# Nanobody changes against a bacterial carrier domain

Target, a bacterial carrier domain-containing protein: MLNVEDIEKEVTSIVAEVTELDRDEIWKKRDANFFKELEIDSLLALEILALIEKKFKIQIPEEKLVDITSLTATIDMTKSVLAESGRLQEA

Starting nanobody (VHH): QVKLEESGGGSVQAGGSLRLSCAASGHISSSLAMGWFRQVPGKEREGVARIKLRDGSPWYADSVRDRFTISQDNAKNTVYLQMNSLKLEDTAIYYCTLGPPDLPDPSSELVVWGQGTQVTVSS

Predicted complex (target, then binder):
């Protein structure tokens, strides 16, 4: 069981690591569009996907790939996948 | 780092065959698909074929169905496009793609494009 705060921390760390941005800065920009506002390209976005799958030991369904558009959307998507498998602990 | 390496293009007479290869390196989600788009200069890119990485499910454009076959080698993260009975209208630049299985337009920013490989069919 994973709590919401741990999921947010880990996804934020992954995005910060892939983008080479400071964690606090990427969190401030959590609603910014990855491609239009943060200059994240398709290669980095697919790397984020791969690292999330590896970190949480999940397979993100194809219908949720459209949600990899901002840090907030990616966190929400990750929480949804974990919840559907009974691995999300509510606060 | 994800990287696509393309090979296999060239020139062939009408009725001939060519085989394209595209290898992906790095960790690749099985929810993705690999495939090809092609582009005639001055026209928009069009989808040719793609294969879902999880289960090998293929898709083909109507214009190439029954002439082209897409396949994968899971051990090598490589997909192949066997192009048989080539026609003059198959002349194009062929781009390997990696991305969501549906073609790109809500998820076009998630598609990685190869450099492109020229295929020329002559009479």
């Amino acid at each position: 069981m994973l709590n919401v705060e741990d999921i947010e921390k880990e996804v934020t760390s992954i995005v910060a690591e892939v983008t080479e941005l400071d964690r606090d800065e990427i969190w401030k920009k959590r609603d910014a569009n990855f491609f239009k506002e943060l200059e994240i390209d398709s290669l980095l976005a697919l790397e984020i996907l791969a690292l999330i799958e590896k970190k949480f030991k999940i397979q993100i369904p194809e219908e949720k790939l459209v949600d990899i558009t901002s840090l907030t959307a990616t966190i929400d998507m990750t929480k949804s996948v974990l919840a559907e498998s009974g691995r999300l602990q509510e606060a | 780092q994800v990287k696509l390496e393309e090979s296999g293009g060239g020139s062939v007479q009408a009725g001939g065959s060519l085989r394209l290869s595209c290898a992906a390196s790095g960790h690749i989600s099985s929810s993705l698909a690999m495939g090809w788009f092609r582009q005639v200069p001055g026209k928009e890119r069009e989808g040719v074929a793609r294969i879902k990485l999880r289960d090998g499910s293929p898709w083909y454009a109507d214009s190439v169905r029954d002439r082209f076959t897409i396949s994968q080698d899971n051990a090598k993260n490589t997909v192949y496009l066997q192009m048989n009975s080539l026609k003059l209208e198959d002349t194009a630049i062929y781009y390997c793609t990696l991305g969501p299985p549906d073609l790109p337009d809500p998820s076009s920013e998630l598609v990685v494009w190869g450099q492109g490989t020229q295929v020329t069919v002559s009479s």

The site spanned a helical stretch of the target from Ser42 to Glu53, a second patch from Gln59 to Ile68, and the loop holding Phe35. It mixed nonpolar side chains such as Leu43, Leu46 and Leu65 with the acidic Glu53 and Glu62. Numbering is sequential along each chain, not an antibody scheme. All structures and binding effects were computed, and none was tested by experiment.

## Trial 1: H27S, R54I, P101Y

In the starting nanobody, the first working design, CDR1 His27 rested on target Ala50, CDR2 Arg54 hydrogen-bonded to target Gln59, and CDR3 Pro101 lay against target Glu62.

The predicted change in binding was a decrease. Ser27 and Ile54 only grazed their partners. Tyr101 and its neighbor Asp102 made backbone hydrogen bonds with target Glu62, but binder Lys52 lost its salt bridge there, possibly a poor exchange.

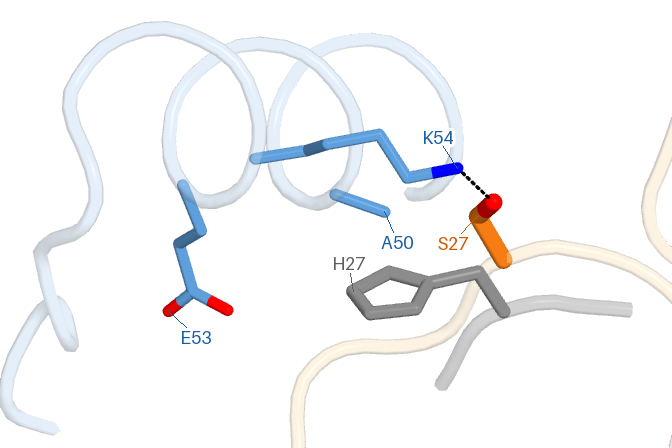
H27S near target Ala50, Glu53 and Lys54, with the old side chain gray, the new one orange and target residues blue. Only one of the repeated predictions is pictured each time, with dashes for its possible hydrogen bonds; the description keeps to bonds found in a majority of the models.

## Trial 2: L32V, E109L, L110N

CDR1 Leu32 sat against target Leu46 and Leu49. In CDR3, Glu109 touched target Phe35, and Leu110 touched both Phe35 and Leu65.

The computed call was that binding was sharply down. No reliable pose emerged. Shortening one leucine and making another polar may have weakened the nonpolar center of the interface.

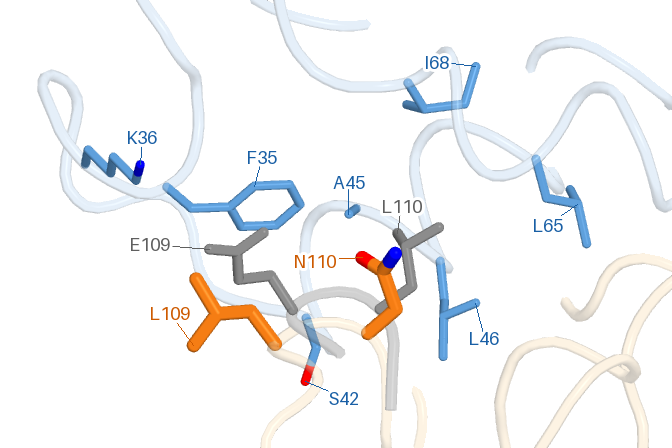
L110N and E109L beside target Phe35, Lys36, Ser42, Ala45, Leu46, Leu65 and Ile68.

## Trial 3: L32F, E109L, V111R

Binder Leu32 lay on target Leu46 and Leu49, Glu109 met target Phe35, and the backbone of CDR3 Val111 hydrogen-bonded to target Ser42.

These changes were predicted to weaken the interaction greatly. Phe32 additionally reached target Leu65, and the backbones of Leu109 and Arg111 both bonded to target Ser42. However, binder Ser29, Pro100 and Leu110 lost their packing on target Leu49, Leu65 and Phe35, respectively. The larger ring may have displaced neighboring side chains.

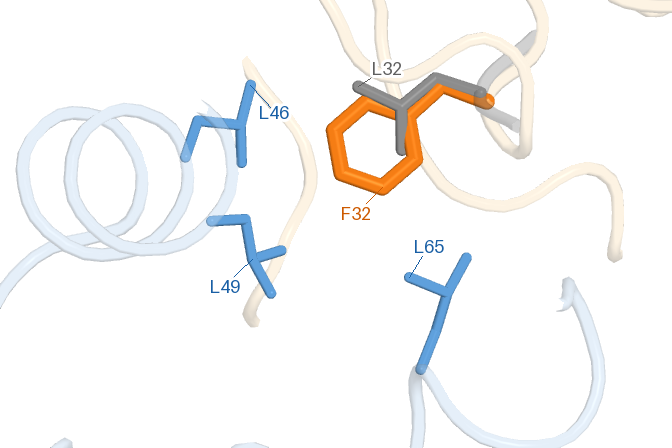
L32F beside target Leu46, Leu49 and Leu65.

## Trial 4: S31N, L32F, E109L

CDR1 Ser31 hydrogen-bonded to the backbone of target Ile60. Next door, Leu32 contacted target Leu46 and Leu49, while CDR3 Glu109 leaned on target Phe35.

The expected effect on affinity was strongly detrimental, and the complex could not be modeled with confidence. Enlarging adjacent CDR1 residues may have crowded a close-fitting surface.

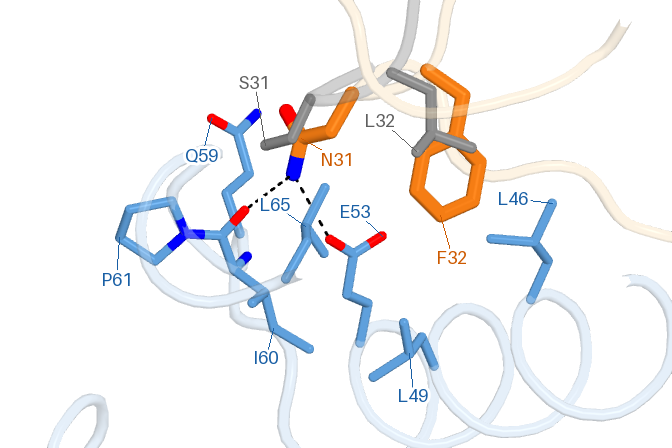
S31N and L32F among target Leu46, Leu49, Glu53, Gln59, Ile60, Pro61 and Leu65.

## Trial 5: S31R, L32S

These changes replaced binder Ser31, the hydrogen-bond partner of target Ile60, and Leu32, which covered target Leu46 and Leu49.

In this variant, modeled binding was far weaker than in the working design, with no dependable pose. Arginine could hardly mimic a short hydroxyl contact, and serine offered little to the target's leucines. Either could have been responsible.

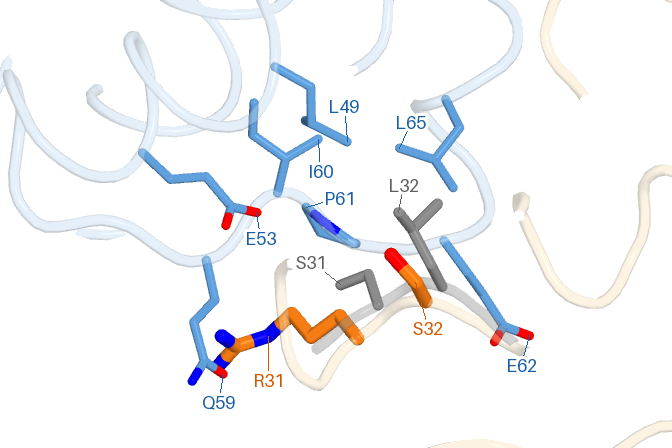
S31R and L32S laid onto the earlier design's pose, near target Leu49, Glu53, Gln59, Ile60, Pro61, Glu62 and Leu65.

## Trial 6: D102G, E109P

Both changes fell in CDR3, where Asp102 had no persistent target contact and Glu109 touched target Phe35.

Predicted binding decreased. Pro109 still met target Phe35 and Gly102 made no lasting contact, so the contacts offered no explanation. Glycine loosens a backbone and proline restricts it, which may have altered the loop's preferred shape.

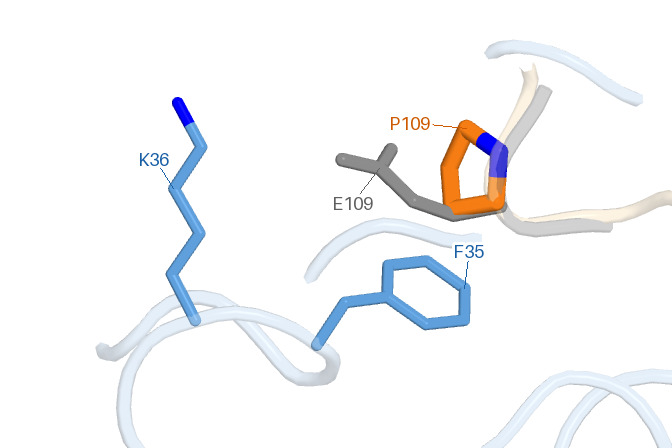
E109P beside target Phe35 and Lys36.

## Trial 7: R54T, E109V, V111N

Binder Arg54 hydrogen-bonded to target Gln59, Glu109 rested on target Phe35, and Val111 held target Ser42 through its backbone.

The modeled call had binding down by a wide margin. Thr54 only brushed target Gln59. Val109 kept Phe35 and gained a backbone bond to target Ser42, which Asn111 also held. The contacts poorly explained so large a drop, though every variant replacing Glu109 had scored below the working design.

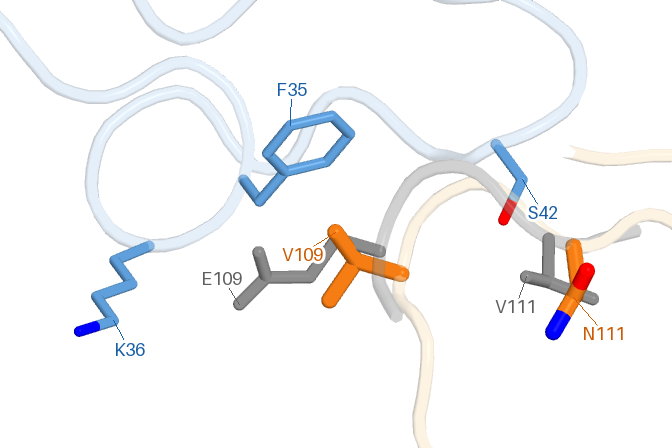
E109V and V111N near target Phe35, Lys36 and Ser42.

## Trial 8: I28F, S30R

In CDR1, Ile28 had no regular target contact and Ser30 just grazed target Gln59.

This pair was predicted to strengthen the interaction, and it was carried into the working design. Phe28 lightly touched target Ala50 and Arg30 found no steady partner, while binder Val2 and Leu32 left target Leu43 and Leu49, respectively. The contacts did not explain the gain. Arginine's positive charge may have suited the acidic target at a distance.

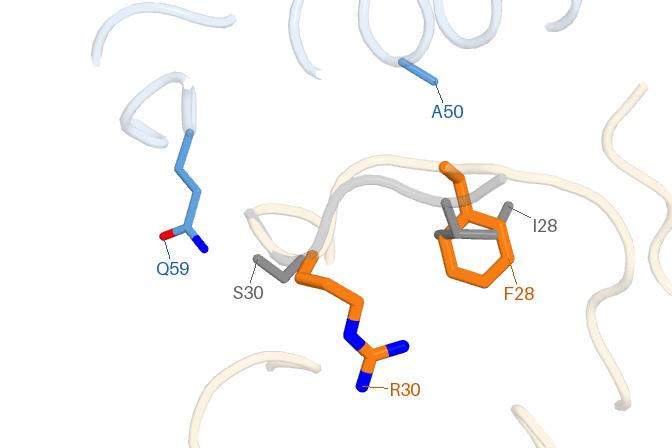
S30R and I28F near target Ala50 and Gln59.

## Trial 9: R54S, L103I

CDR2 Arg54 hydrogen-bonded to target Gln59, whereas CDR3 Leu103 had no stable target contact.

Essentially no effect on affinity was expected, and the working design stayed as it was. Ser54 scarcely reached target Gln59 and Ile103 remained without a partner. Binder Ser31 picked up a hydrogen bond to Gln59, perhaps compensating for the arginine.

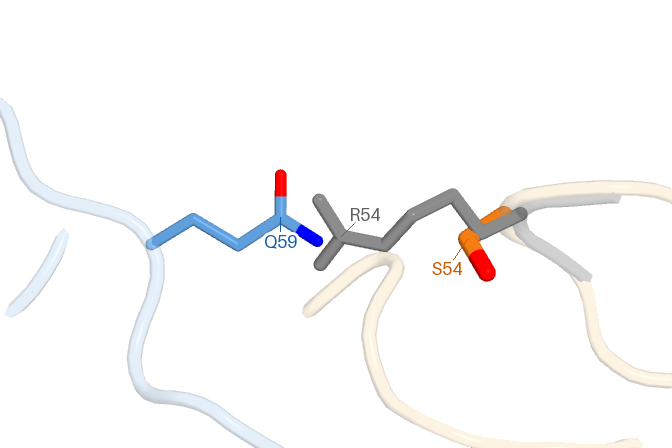
R54S beside target Gln59.

## Trial 10: F28I, R30S, D102G

Binder Phe28 skimmed target Ala50, Arg30 had no steady partner, and Asp102 lay near the like-charged target Glu62. The changes restored the original CDR1 and removed that aspartate.

Modeled binding was much weaker in this variant than in the working design. Ser30 hydrogen-bonded to target Gln59, and binder Val2 and Leu32 regained their contacts, but Val112 lost target Leu46. Removing a possible repulsion did not offset the loss, which may have reflected both the CDR1 reversal and a looser CDR3.

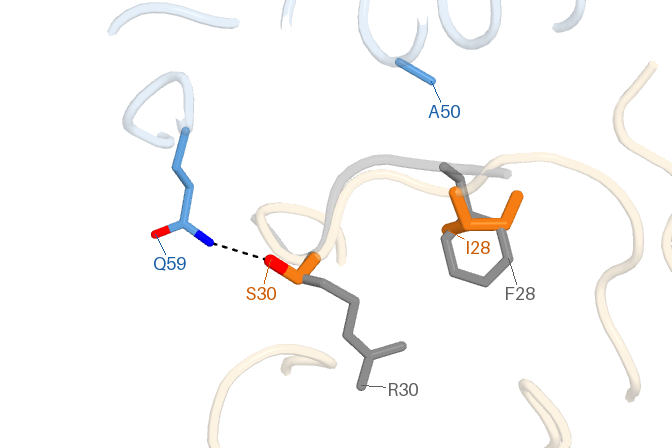
R30S and F28I near target Ala50 and Gln59.

## Trial 11: R54F, P101Y, L110F

Binder Arg54 bonded to target Gln59, Pro101 lay against target Glu62, and Leu110 touched target Phe35. Each became aromatic.

The predicted change was a large decrease in binding. Phe54 packed against target Gln59, and Phe110 spread across target Phe35, Ala45, Leu65 and Ile68. As in trial 1, binder residues 101 and 102 made backbone bonds with target Glu62 while Lys52 lost its salt bridge. That recurrence suggested tyrosine at 101 disturbed the charge pair, a cost the broader packing may not have covered.

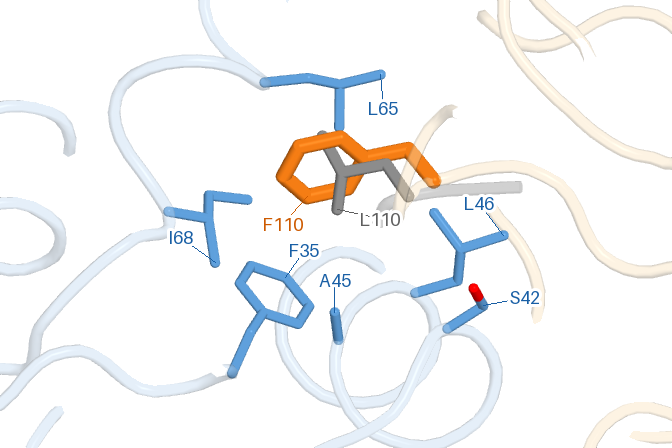
L110F among target Phe35, Ser42, Ala45, Leu46, Leu65 and Ile68.

## Trial 12: L103I, S108N, V111I

In CDR3, Leu103 and Ser108 lacked lasting target contacts, and the backbone of Val111 bonded to target Ser42.

The computed call was that binding was sharply up, and all three changes joined the working design. Ile111 kept the bond, while Ile103 and Asn108 had no steady partners, leaving the gain unexplained by contacts. Better support for the loop's bound shape was one possibility. L103I had brought no net gain alongside R54S, which hinted at the other two changes without isolating either.

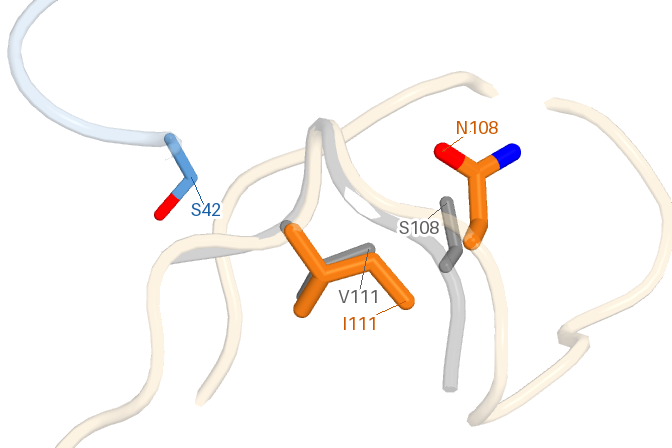
V111I and S108N near target Ser42.

## Trial 13: H27W, R30Y, L110I

Binder His27 and Arg30 now lightly touched target Ala50 and Glu53, respectively. Leu110 nestled among target Phe35, Leu46 and Leu65.

These changes were predicted to weaken the interaction severely, and no trustworthy pose was found. CDR1 gained bulk and lost a positive charge, while isoleucine's branch near the backbone may have fitted poorly where leucine had sat.

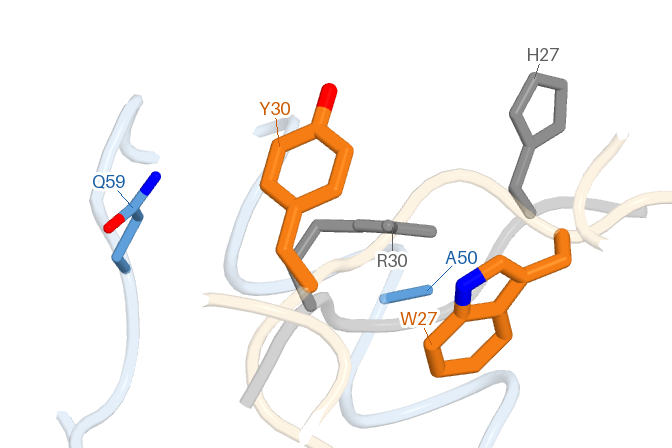
H27W and R30Y laid onto the earlier design's pose, near target Ala50 and Gln59.

## Trial 14: D102I, S107G

Neither Asp102 nor Ser107, both in CDR3, made steady contact with the target.

The expected effect on affinity was detrimental. Neither replacement gained a contact, so any cause was probably indirect, such as an exposed nonpolar side chain or a more flexible loop.

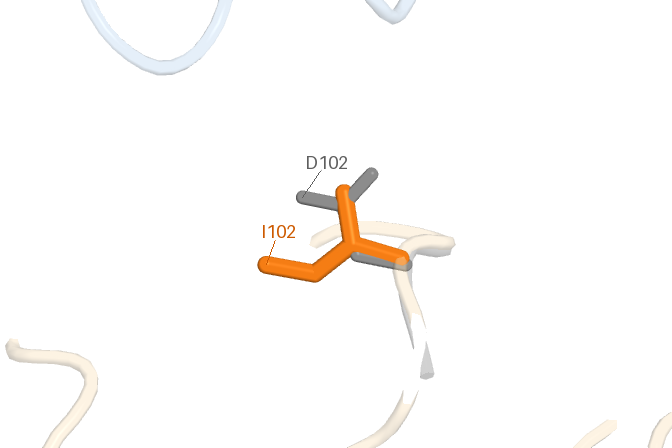
D102I, with no target residue close enough to draw.

## Trial 15: G99Y, S107G

CDR3 Gly99 and Ser107 both lacked persistent target contacts.

This variant's modeled binding was far weaker than the working design's. Neither new residue engaged the target. Binder Ser31 and Pro100 gained packing on target Leu65, but Asp102 moved near target Glu62. That repulsion or a loosened loop may have contributed, though the contacts gave no clear answer.

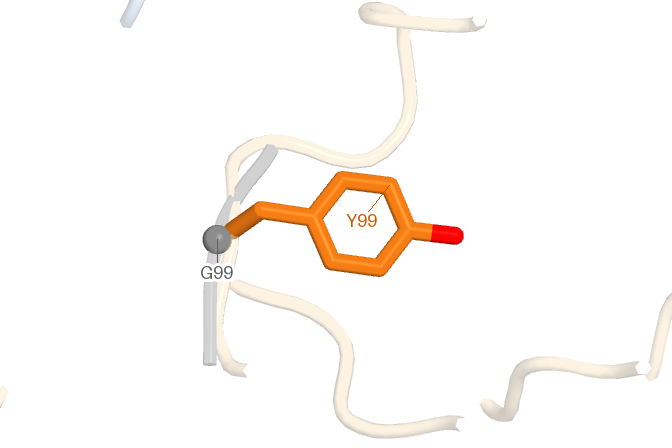
G99Y, with no target residue close enough to draw.

## Trial 16: G99Y, P104T, V112Y

In CDR3, Gly99 and Pro104 had no regular target partners, while Val112 rested on target Ser42, Leu43 and Leu46.

Predicted binding increased, and these changes were kept. Tyr112 packed only on target Leu43, and Tyr99 and Thr104 made no steady contact. Binder Gln1 gained target Glu47 and Ser31 settled against target Glu62 and Leu65, although Ser29 left target Leu49. The nanobody may have reseated favorably. G99Y's opposite outcomes showed its dependence on accompanying changes and cast suspicion on S107G, shared by trials 14 and 15.

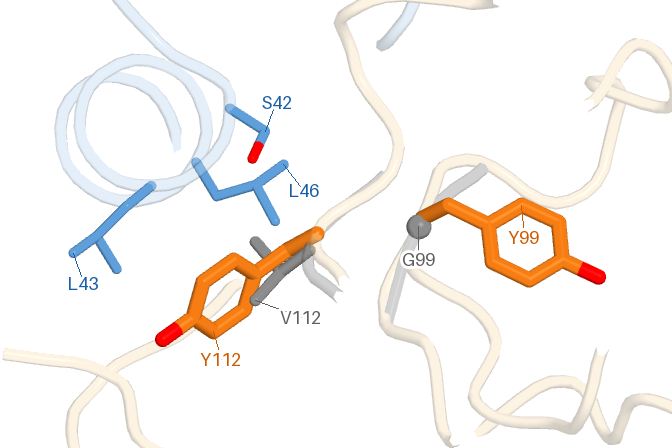
V112Y and G99Y near target Ser42, Leu43 and Leu46.

## The resulting design

The best design came from trial 16 and carried I28F, S30R, G99Y, L103I, P104T, S108N, V111I and V112Y. It had a confidently modeled interface and was predicted to bind far better than the start.

Final sequence: QVKLEESGGGSVQAGGSLRLSCAASGHFSRSLAMGWFRQVPGKEREGVARIKLRDGSPWYADSVRDRFTISQDNAKNTVYLQMNSLKLEDTAIYYCTLYPPDITDPSNELIYWGQGTQVTVSS

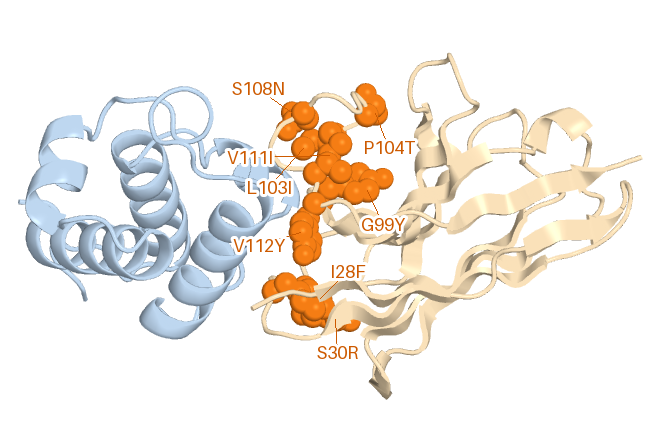
The whole final complex, with the target pale blue, the binder pale orange and side chains differing from the start as orange spheres.

## What the predictions favor

The predictions favored a nonpolar center. Binder Leu32 and Leu98 covered target Leu46, Leu32 and Pro100 met target Leu65, and Leu110 lay among target Phe35, Val66 and Ile68. Binder Ile103 added packing on target Val66, and Tyr112 on target Leu43. Every variant replacing Leu32 or Leu110 fared much worse, whether the substitute was smaller, larger or differently branched.

Around that center, the models favored small hydroxyl side chains at binder 29 and 31, for target Glu53 and the Ile60 backbone, and a positive Lys52 against target Glu62, with Pro101 alongside. Binder Gln1 and Arg54 supplied hydrogen bonds to target Glu47 and Gln59, though Arg54 appeared replaceable. Position 111 held target Ser42 through its backbone, and isoleucine there accompanied a gain where arginine and asparagine accompanied losses.

Because changes always came in groups, the cautions are tentative. The predictions argue against enlarging Ser31, replacing Glu109, putting tyrosine at 101 or adding glycine at 102 or 107. They favor preserving the central contacts while varying nearby loop positions, such as 28, 30 and 108, that scarcely touch the target.